Engineer: The target is a 4'-phosphopantetheinyl transferase domain-containing protein from Flavobacteriaceae, or possibly one domain of it. Its site combines helices and loops bearing aromatic and charged side chains.

Target sequence: MIGNDIVDLKVAAIESNWKRPRFLGKVFSEDEQCRILNSENQSQMVWLLWSMKEAAYKIYVQQNGERFFNPKKLSCELVSKSEGLVTFNGNQYITKSEISDDFINTLAYSEARETTITHHFKIEDNSYKIQSHTAKQKLLKSFSELKKVSIKNLEIKKDKNNVPRLFYKGDEQTDSFSIAHHGFYGGYAISF

Starting 63-residue minibinder: MKIKKIVKLLIKEGMADDVSEKDLYDRVKFINKNNQGGWSKFEYVLLVPDKESFDKYKKLKKQ

A model of the two together, with the target as the first chain:
């Protein structure tokens, strides 16, 4: 299975005060806090680790249909600047990130995967509705091309747990996918 | 997901210790309304506990 998260770093700096008392202690382990505080770019490290937790969490929700709101339970380790591991409940998720001054795009994988399609893009409007619509339409176009079917026969519906699922002519597909958007950025990932 | 379930989970996970019950419910309600397309939401952890962060988020979403 695949998960993703994208962080608009400039919007994140406006929306969030990660330096506030007790924030780091609620979200991050002691090891993760040390990694943040020892970094040359502390803000970038905060959002990298955050994006790893969110991307892995999306796989967890796909697998279990359940939510929890404690990011600290998702333990992050960095293998390199852009590659990491997230551990939760004995499960491991491999992460790969693209890091720039303007955004972080993180992918998570539950398995040694075979084939993926991933895409991230700038969105001209910061409205949630435009972000969500743009990401969804680009994803459906990718599925249409991948499956060699008309986009009119593809539908994304949320299940009882609000998890998006792909349908072809009313039949639920087993493809794993994830959509993320934040600020002026969107992206998706497919595992097939 | 219902607002009451989100509030209950945030309390259970210790993410709401510094927030009044009224403010917790109101902040979750606002985020839930403005985040209908999202299905994975650590954003509640980011915004709900901190009034300043929530107020900035609220201003951005009203535009």

Analyst: Every structure and outcome here is computed, so the comparisons reflect predictions, not measured affinities. Each variant is built on and compared with the best design so far, the reference.

Engineer: Binder M1, L9 and V45 all touch target F69, with M1 also reaching R67 and V45 reaching P71. What does M1D+L9D+V45Y do?

Analyst: It is predicted to bind more weakly. Neither aspartate keeps a steady contact, while Y45 lies against target F69, N70 and P71 and hydrogen-bonds to the F69 and N70 backbone. Losing nonpolar cover around F69 may outweigh those bonds, though no substitution is isolated.

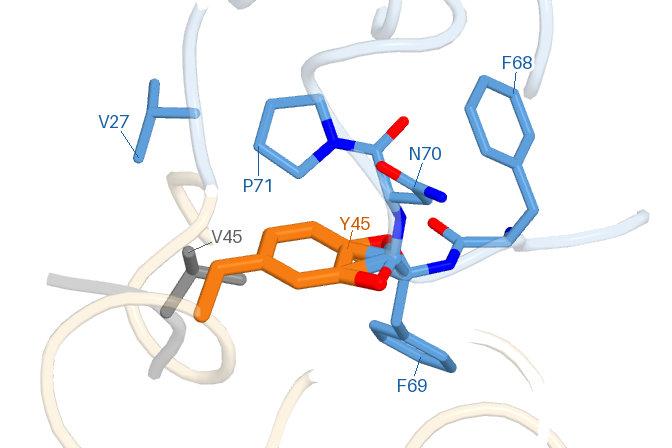
Binder V45Y beside target V27, F68, F69, N70 and P71, with the old side chain gray, the new one orange and target residues blue. Dashes in these pictures mark polar contacts in a single prediction; the text counts only contacts that most of the models share.

Engineer: And E13P+N34D+N35D? Binder E13 touches target F69, hydrogen-bonds to N70 and forms a salt bridge with K73. Binder N34 grazes target Y128, to which the N35 backbone hydrogen-bonds.

Analyst: The modelled interaction gets much weaker, and the binder has no reliable placement. Proline removes the carboxylate and could disrupt helix 1, but the aspartates may also contribute.

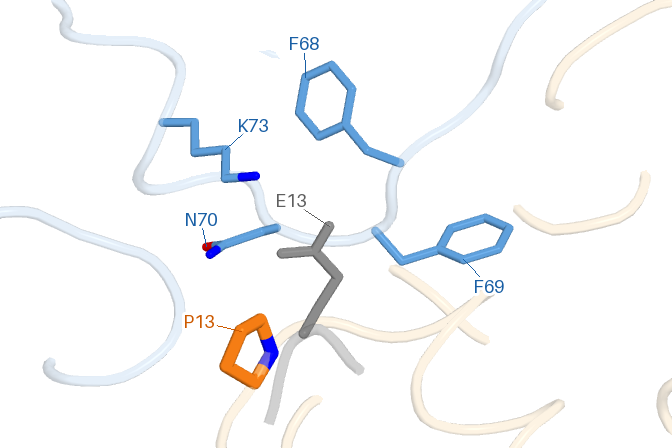
Binder E13P, overlaid on the reference pose, with target F68, F69, N70 and K73.

Engineer: Binder P49, in helix 3, has no steady target contact. What about P49V?

Analyst: This variant is predicted to bind much more tightly and becomes the reference. V49 only brushes target K26, which hardly explains the gain. Elsewhere, binder E13 now touches target F68 and redirects its hydrogen bonding to the F69 and N70 backbone. Removing proline may let helix 3 settle differently and adjust the whole fit.

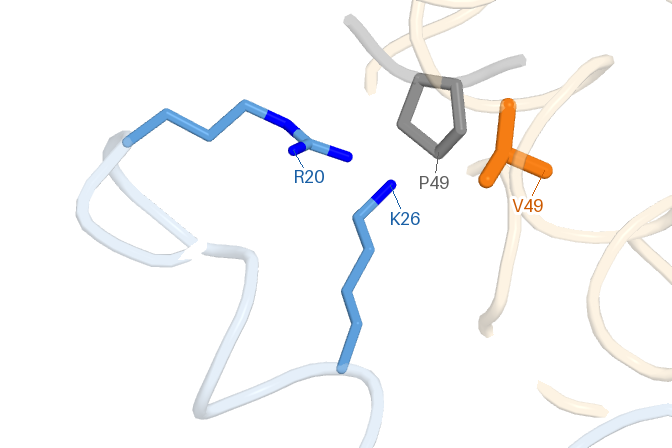
Binder P49V with target R20 and K26.

Engineer: In the same helix, binder K41 rests against target K58, close to its like charge. How does K41P fare?

Analyst: Predicted binding is much weaker. P41 touches target Y57, and binder W39 loses target F69. Any relief of repulsion is apparently outweighed, perhaps because proline restricts the backbone and lacks lysine's reach.

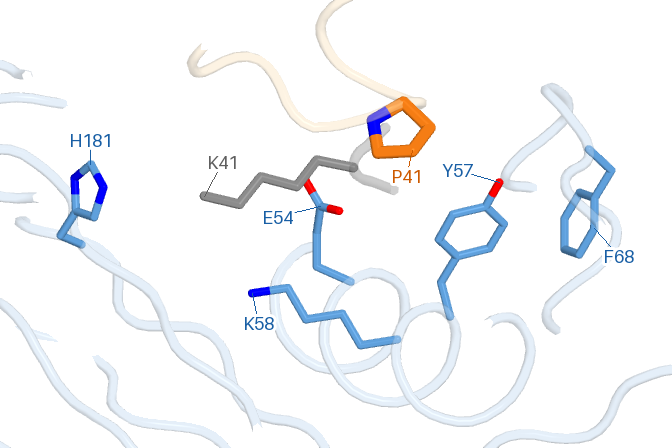
Binder K41P with target E54, Y57, K58, F68 and H181.

Engineer: Consider L9G+E43Q+V45A. Binder L9 and V45 contact target F69. Binder E43 makes a backbone hydrogen bond to target E54, with their negative charges close together.

Analyst: The modelled interaction gets stronger, so these substitutions join P49V in the reference. The pose shifts: Q43 lies against target W50, A45 keeps F69 and G9 just grazes it. Binder S40 gains a hydrogen bond to target E54, and binder K41 meets target Y57. Removing repulsion and trimming bulk could both help, but their shares cannot be separated.

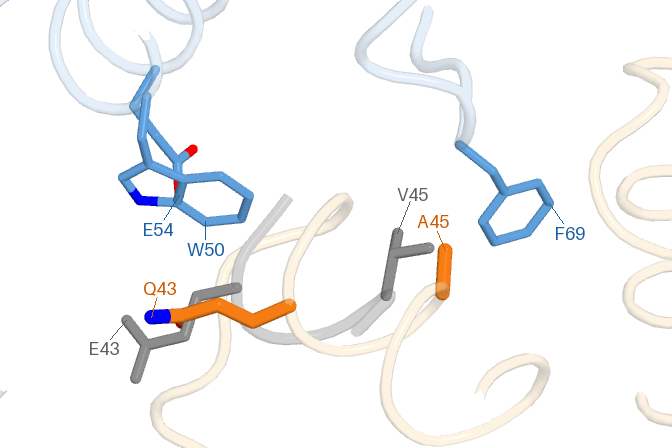
Binder E43Q+V45A with target W50, E54 and F69.

Engineer: With binder A45 against target F69, what does A45I do?

Analyst: It is predicted to bind much more weakly. I45 still touches F69, but binder S40 loses its bond to target E54, and binder K41 leaves target Y57 and R67. The larger, branched side chain probably prevents the seating that alanine allows.

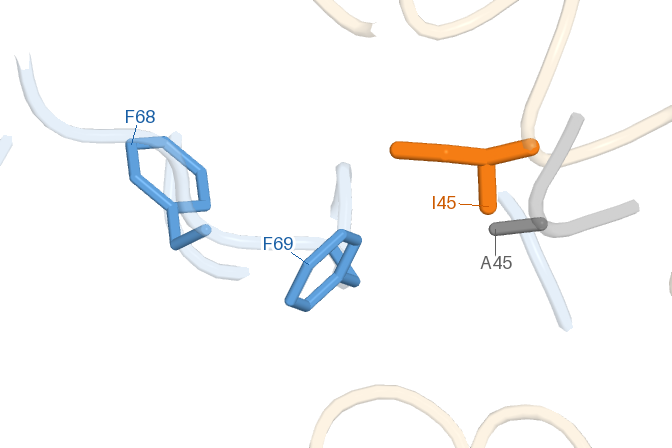
Binder A45I with target F68 and F69.

Engineer: Binder K41 now lies along target Y57, R67 and F69. What does K41P do in this setting?

Analyst: The modelled interaction gets weaker. P41 keeps those neighbors, but binder Q43 loses target W50, and binder E13 loses its backbone bond to target N70. Proline is unfavorable in both poses, suggesting a backbone cost that spreads to other contacts.

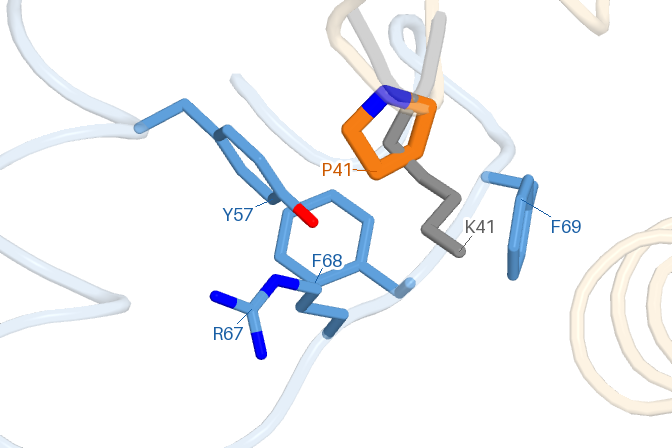
Binder K41P with target Y57, R67, F68 and F69.

Engineer: Binder Q43 rests on target W50. How about Q43M?

Analyst: Weaker binding is predicted. M43 also rests on W50, so the contacts don't explain it. A polar amide may suit the neighborhood of target E54 better than a nonpolar side chain.

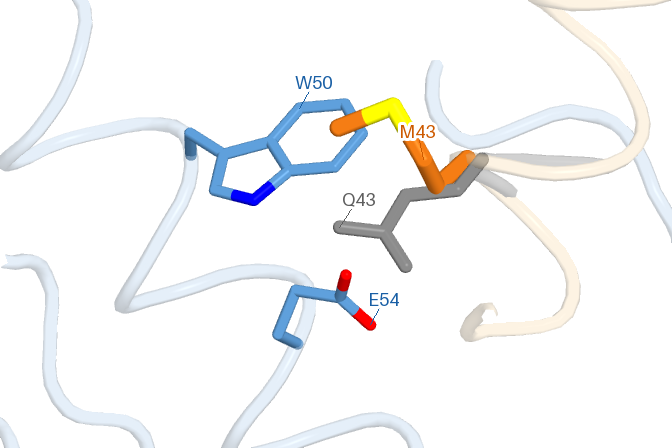
Binder Q43M with target W50 and E54.

Engineer: Take S40A+K41R+K56E. Binder S40 hydrogen-bonds to target E54, binder K41 touches target Y57, R67 and F69, and binder K56 bonds to the target E15 backbone.

Analyst: The modelled interaction becomes much weaker. R41 keeps lysine's neighbors and adds hydrogen bonds to target Y57 and the F68 backbone. However, A40 merely touches E54, and E56 has no steady contact. Losing the serine and lysine hydrogen-bond donors plausibly matters, though arginine could also carry a cost.

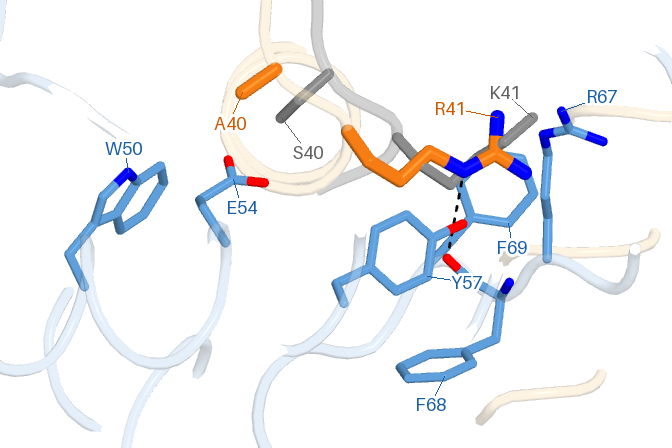
Binder S40A+K41R with target W50, E54, Y57, R67, F68 and F69.

Engineer: What about D18E+N34K+S40T? Binder D18 forms salt bridges with target R22 and K26, binder N34 has no steady contact, and S40 has its bond to target E54.

Analyst: This one is predicted to bind much more weakly. E18 retains the salt bridges and T40 the hydrogen bond, while K34 finds no partner. Binder K56 loses the target E15 backbone, but the contacts explain little of so large a drop. Even conservative substitutions that keep their partners need not be harmless.

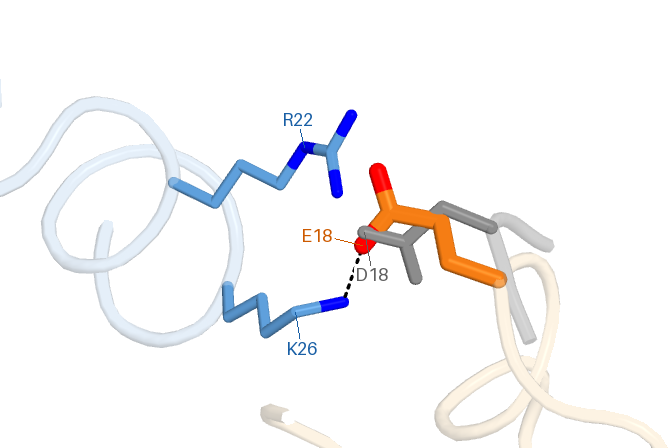
Binder D18E with target R22 and K26.

Engineer: Binder I6, L10 and M15 gather around target F69, and M15 also reaches N70 and P71. What happens with I6N+L10W+M15Q?

Analyst: Predicted binding is far weaker, and no dependable pose emerges. The polar replacements and bulky tryptophan probably spoil the nonpolar surface around F69, or the binder's own fold.

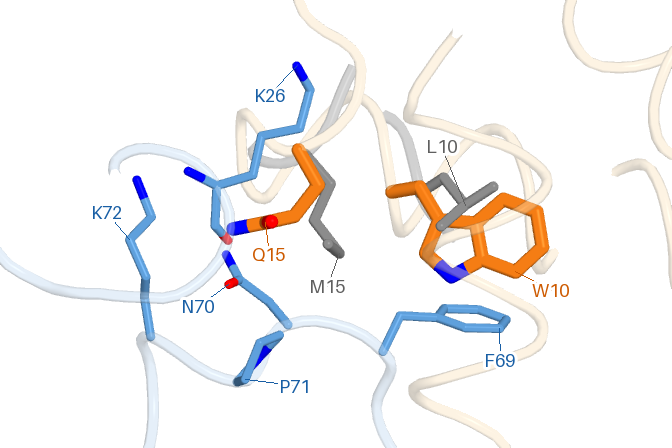
Binder L10W+M15Q, overlaid on the reference pose, with target K26, F69, N70, P71 and K72.

Engineer: And N35Y+K51L+S53I? Binder N35 and K51 lack steady target contacts, while S53 hydrogen-bonds to target R20.

Analyst: The modelled interaction is essentially unchanged, and the reference stays. Y35 and L51 remain unengaged. I53 leans on R20, and binder E52 loses its bond to target N17. Those hydrogen bonds may be dispensable, or the new packing may compensate.

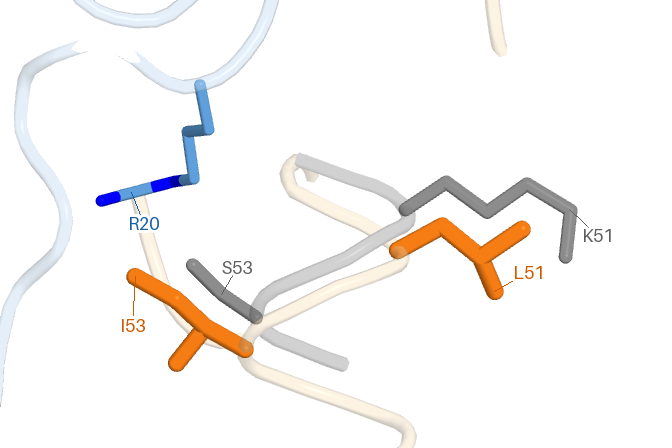
Binder K51L+S53I with target R20.

Engineer: How does E13Y+D50W+E52V fare? Binder E13 engages target F68, F69, N70 and K73. Binder D50 touches target K26 and forms a salt bridge with R20, while binder E52 touches R20 and hydrogen-bonds to target N17.

Analyst: It is predicted to bind much more weakly, with too uncertain a placement to assign contacts. Each substitution removes a negative charge beside a positive target residue, so lost charge pairing is a likely cause. Aromatic bulk may add to it.

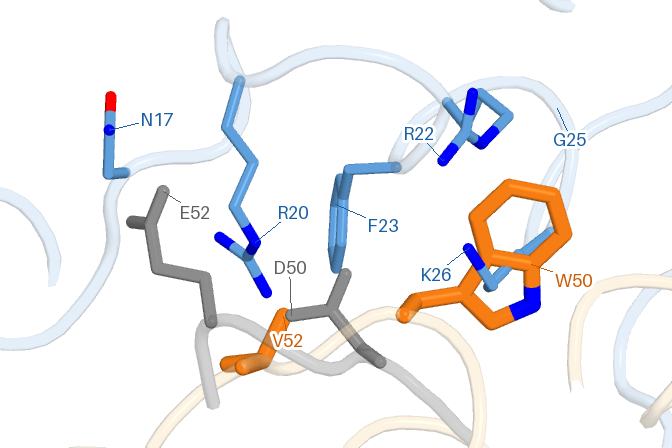
Binder D50W+E52V, overlaid on the reference pose, with target N17, R20, R22, F23, G25 and K26.

Engineer: Consider K41F+A45V+E52N. Binder K41 contacts target Y57, R67 and F69, A45 contacts target F69, and E52 contacts target N17 and R20.

Analyst: The modelled interaction weakens. F41 keeps lysine's partners, but V45 only skims F69 and N52 only skims R20. Binder F42 loses target F68, F69 and N70. Extra bulk at positions 41 and 45 may displace this central ring, although the effect of E52N is not separated.

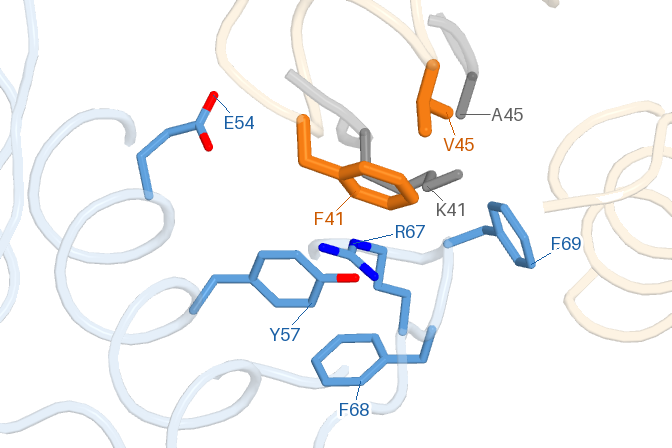
Binder K41F+A45V with target E54, Y57, R67, F68 and F69.

Engineer: What does N35Y do alone, given that binder N35 has no steady target contact?

Analyst: Predicted binding stays about the same, and the reference is kept. Y35 finds no partner either. Binder K56 loses its bond to the target E15 backbone, which suggests that losing this bond alone does not explain the earlier large drops.

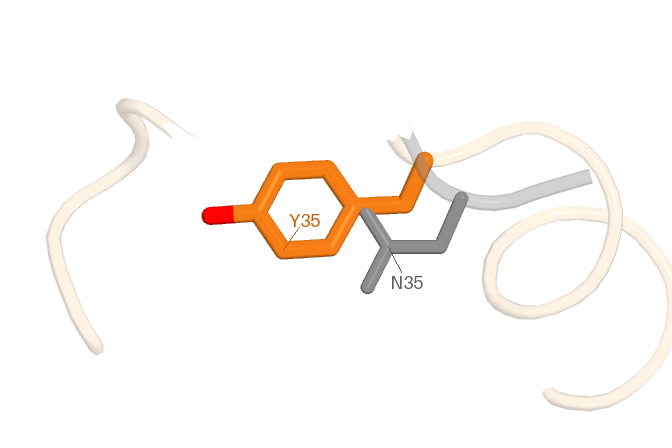
Binder N35Y, with no target residue close enough to draw.

Engineer: And K41T+Q43M+A45V? In the reference, binder K41 meets target Y57, R67 and F69, Q43 meets target W50, and A45 meets target F69.

Analyst: The modelled interaction gets much weaker. M43 and V45 keep their partners, but T41 reaches only Y57, and binder E13 loses its hydrogen bonds to target F69 and N70. Changes in helix 3 seem to disturb helix 1's hold on that loop. Q43M is unfavorable alone, and the other substitutions may add to its cost.

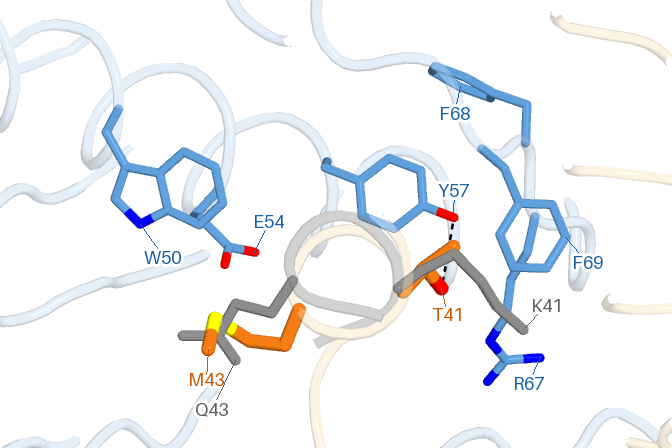
Binder K41T+Q43M with target W50, E54, Y57, R67, F68 and F69.

Engineer: Which design comes out best overall?

Analyst: The one carrying L9G+E43Q+V45A+P49V. It is predicted to bind much more tightly than the start, with a confidently modelled interface.

Final sequence: MKIKKIVKGLIKEGMADDVSEKDLYDRVKFINKNNQGGWSKFQYALLVVDKESFDKYKKLKKQ

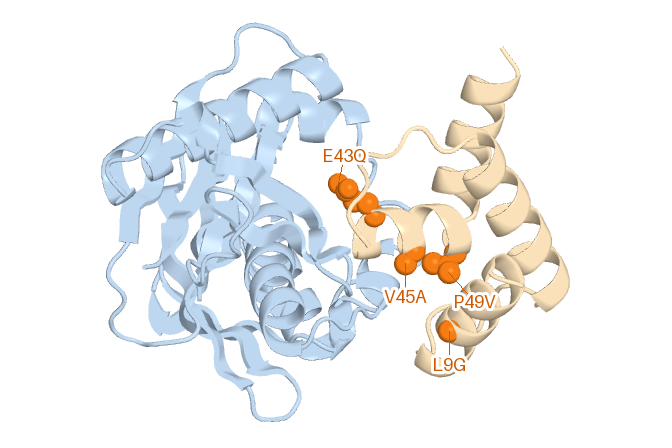
The final complex, with the target pale blue, the binder pale orange and side chains that differ from the start as orange spheres.

Engineer: What does this target want from a binder?

Analyst: The predictions favor a nonpolar center on helix 3. Binder F42 sits among target residues including W50, Y57, F68 and F69, and binder L46 meets target F23, K26, V27 and W50. Neither is substituted, so their importance is inferred from contacts. Binder I6, L10, M15 and Y44 supply further hydrophobic cover for target F69.

Around that center, the predictions favor acidic binder residues facing positive target ones: E13 with K73, D18 with R22 and K26, and D50 with R20. They also favor a long, flexible lysine at 41, neutral polar glutamine at 43, small alanine at 45 and valine over proline at 49. Serine at 40 offers a hydroxyl to target E54, though its support, like that for the acids, comes from combined substitutions.

Binder positions 35, 51 and 53 appear tolerant of the replacements tried. The predictions argue against proline at 41, methionine at 43, bulk at 45, and combinations that strip away the acidic rim or make the cover around target F69 polar.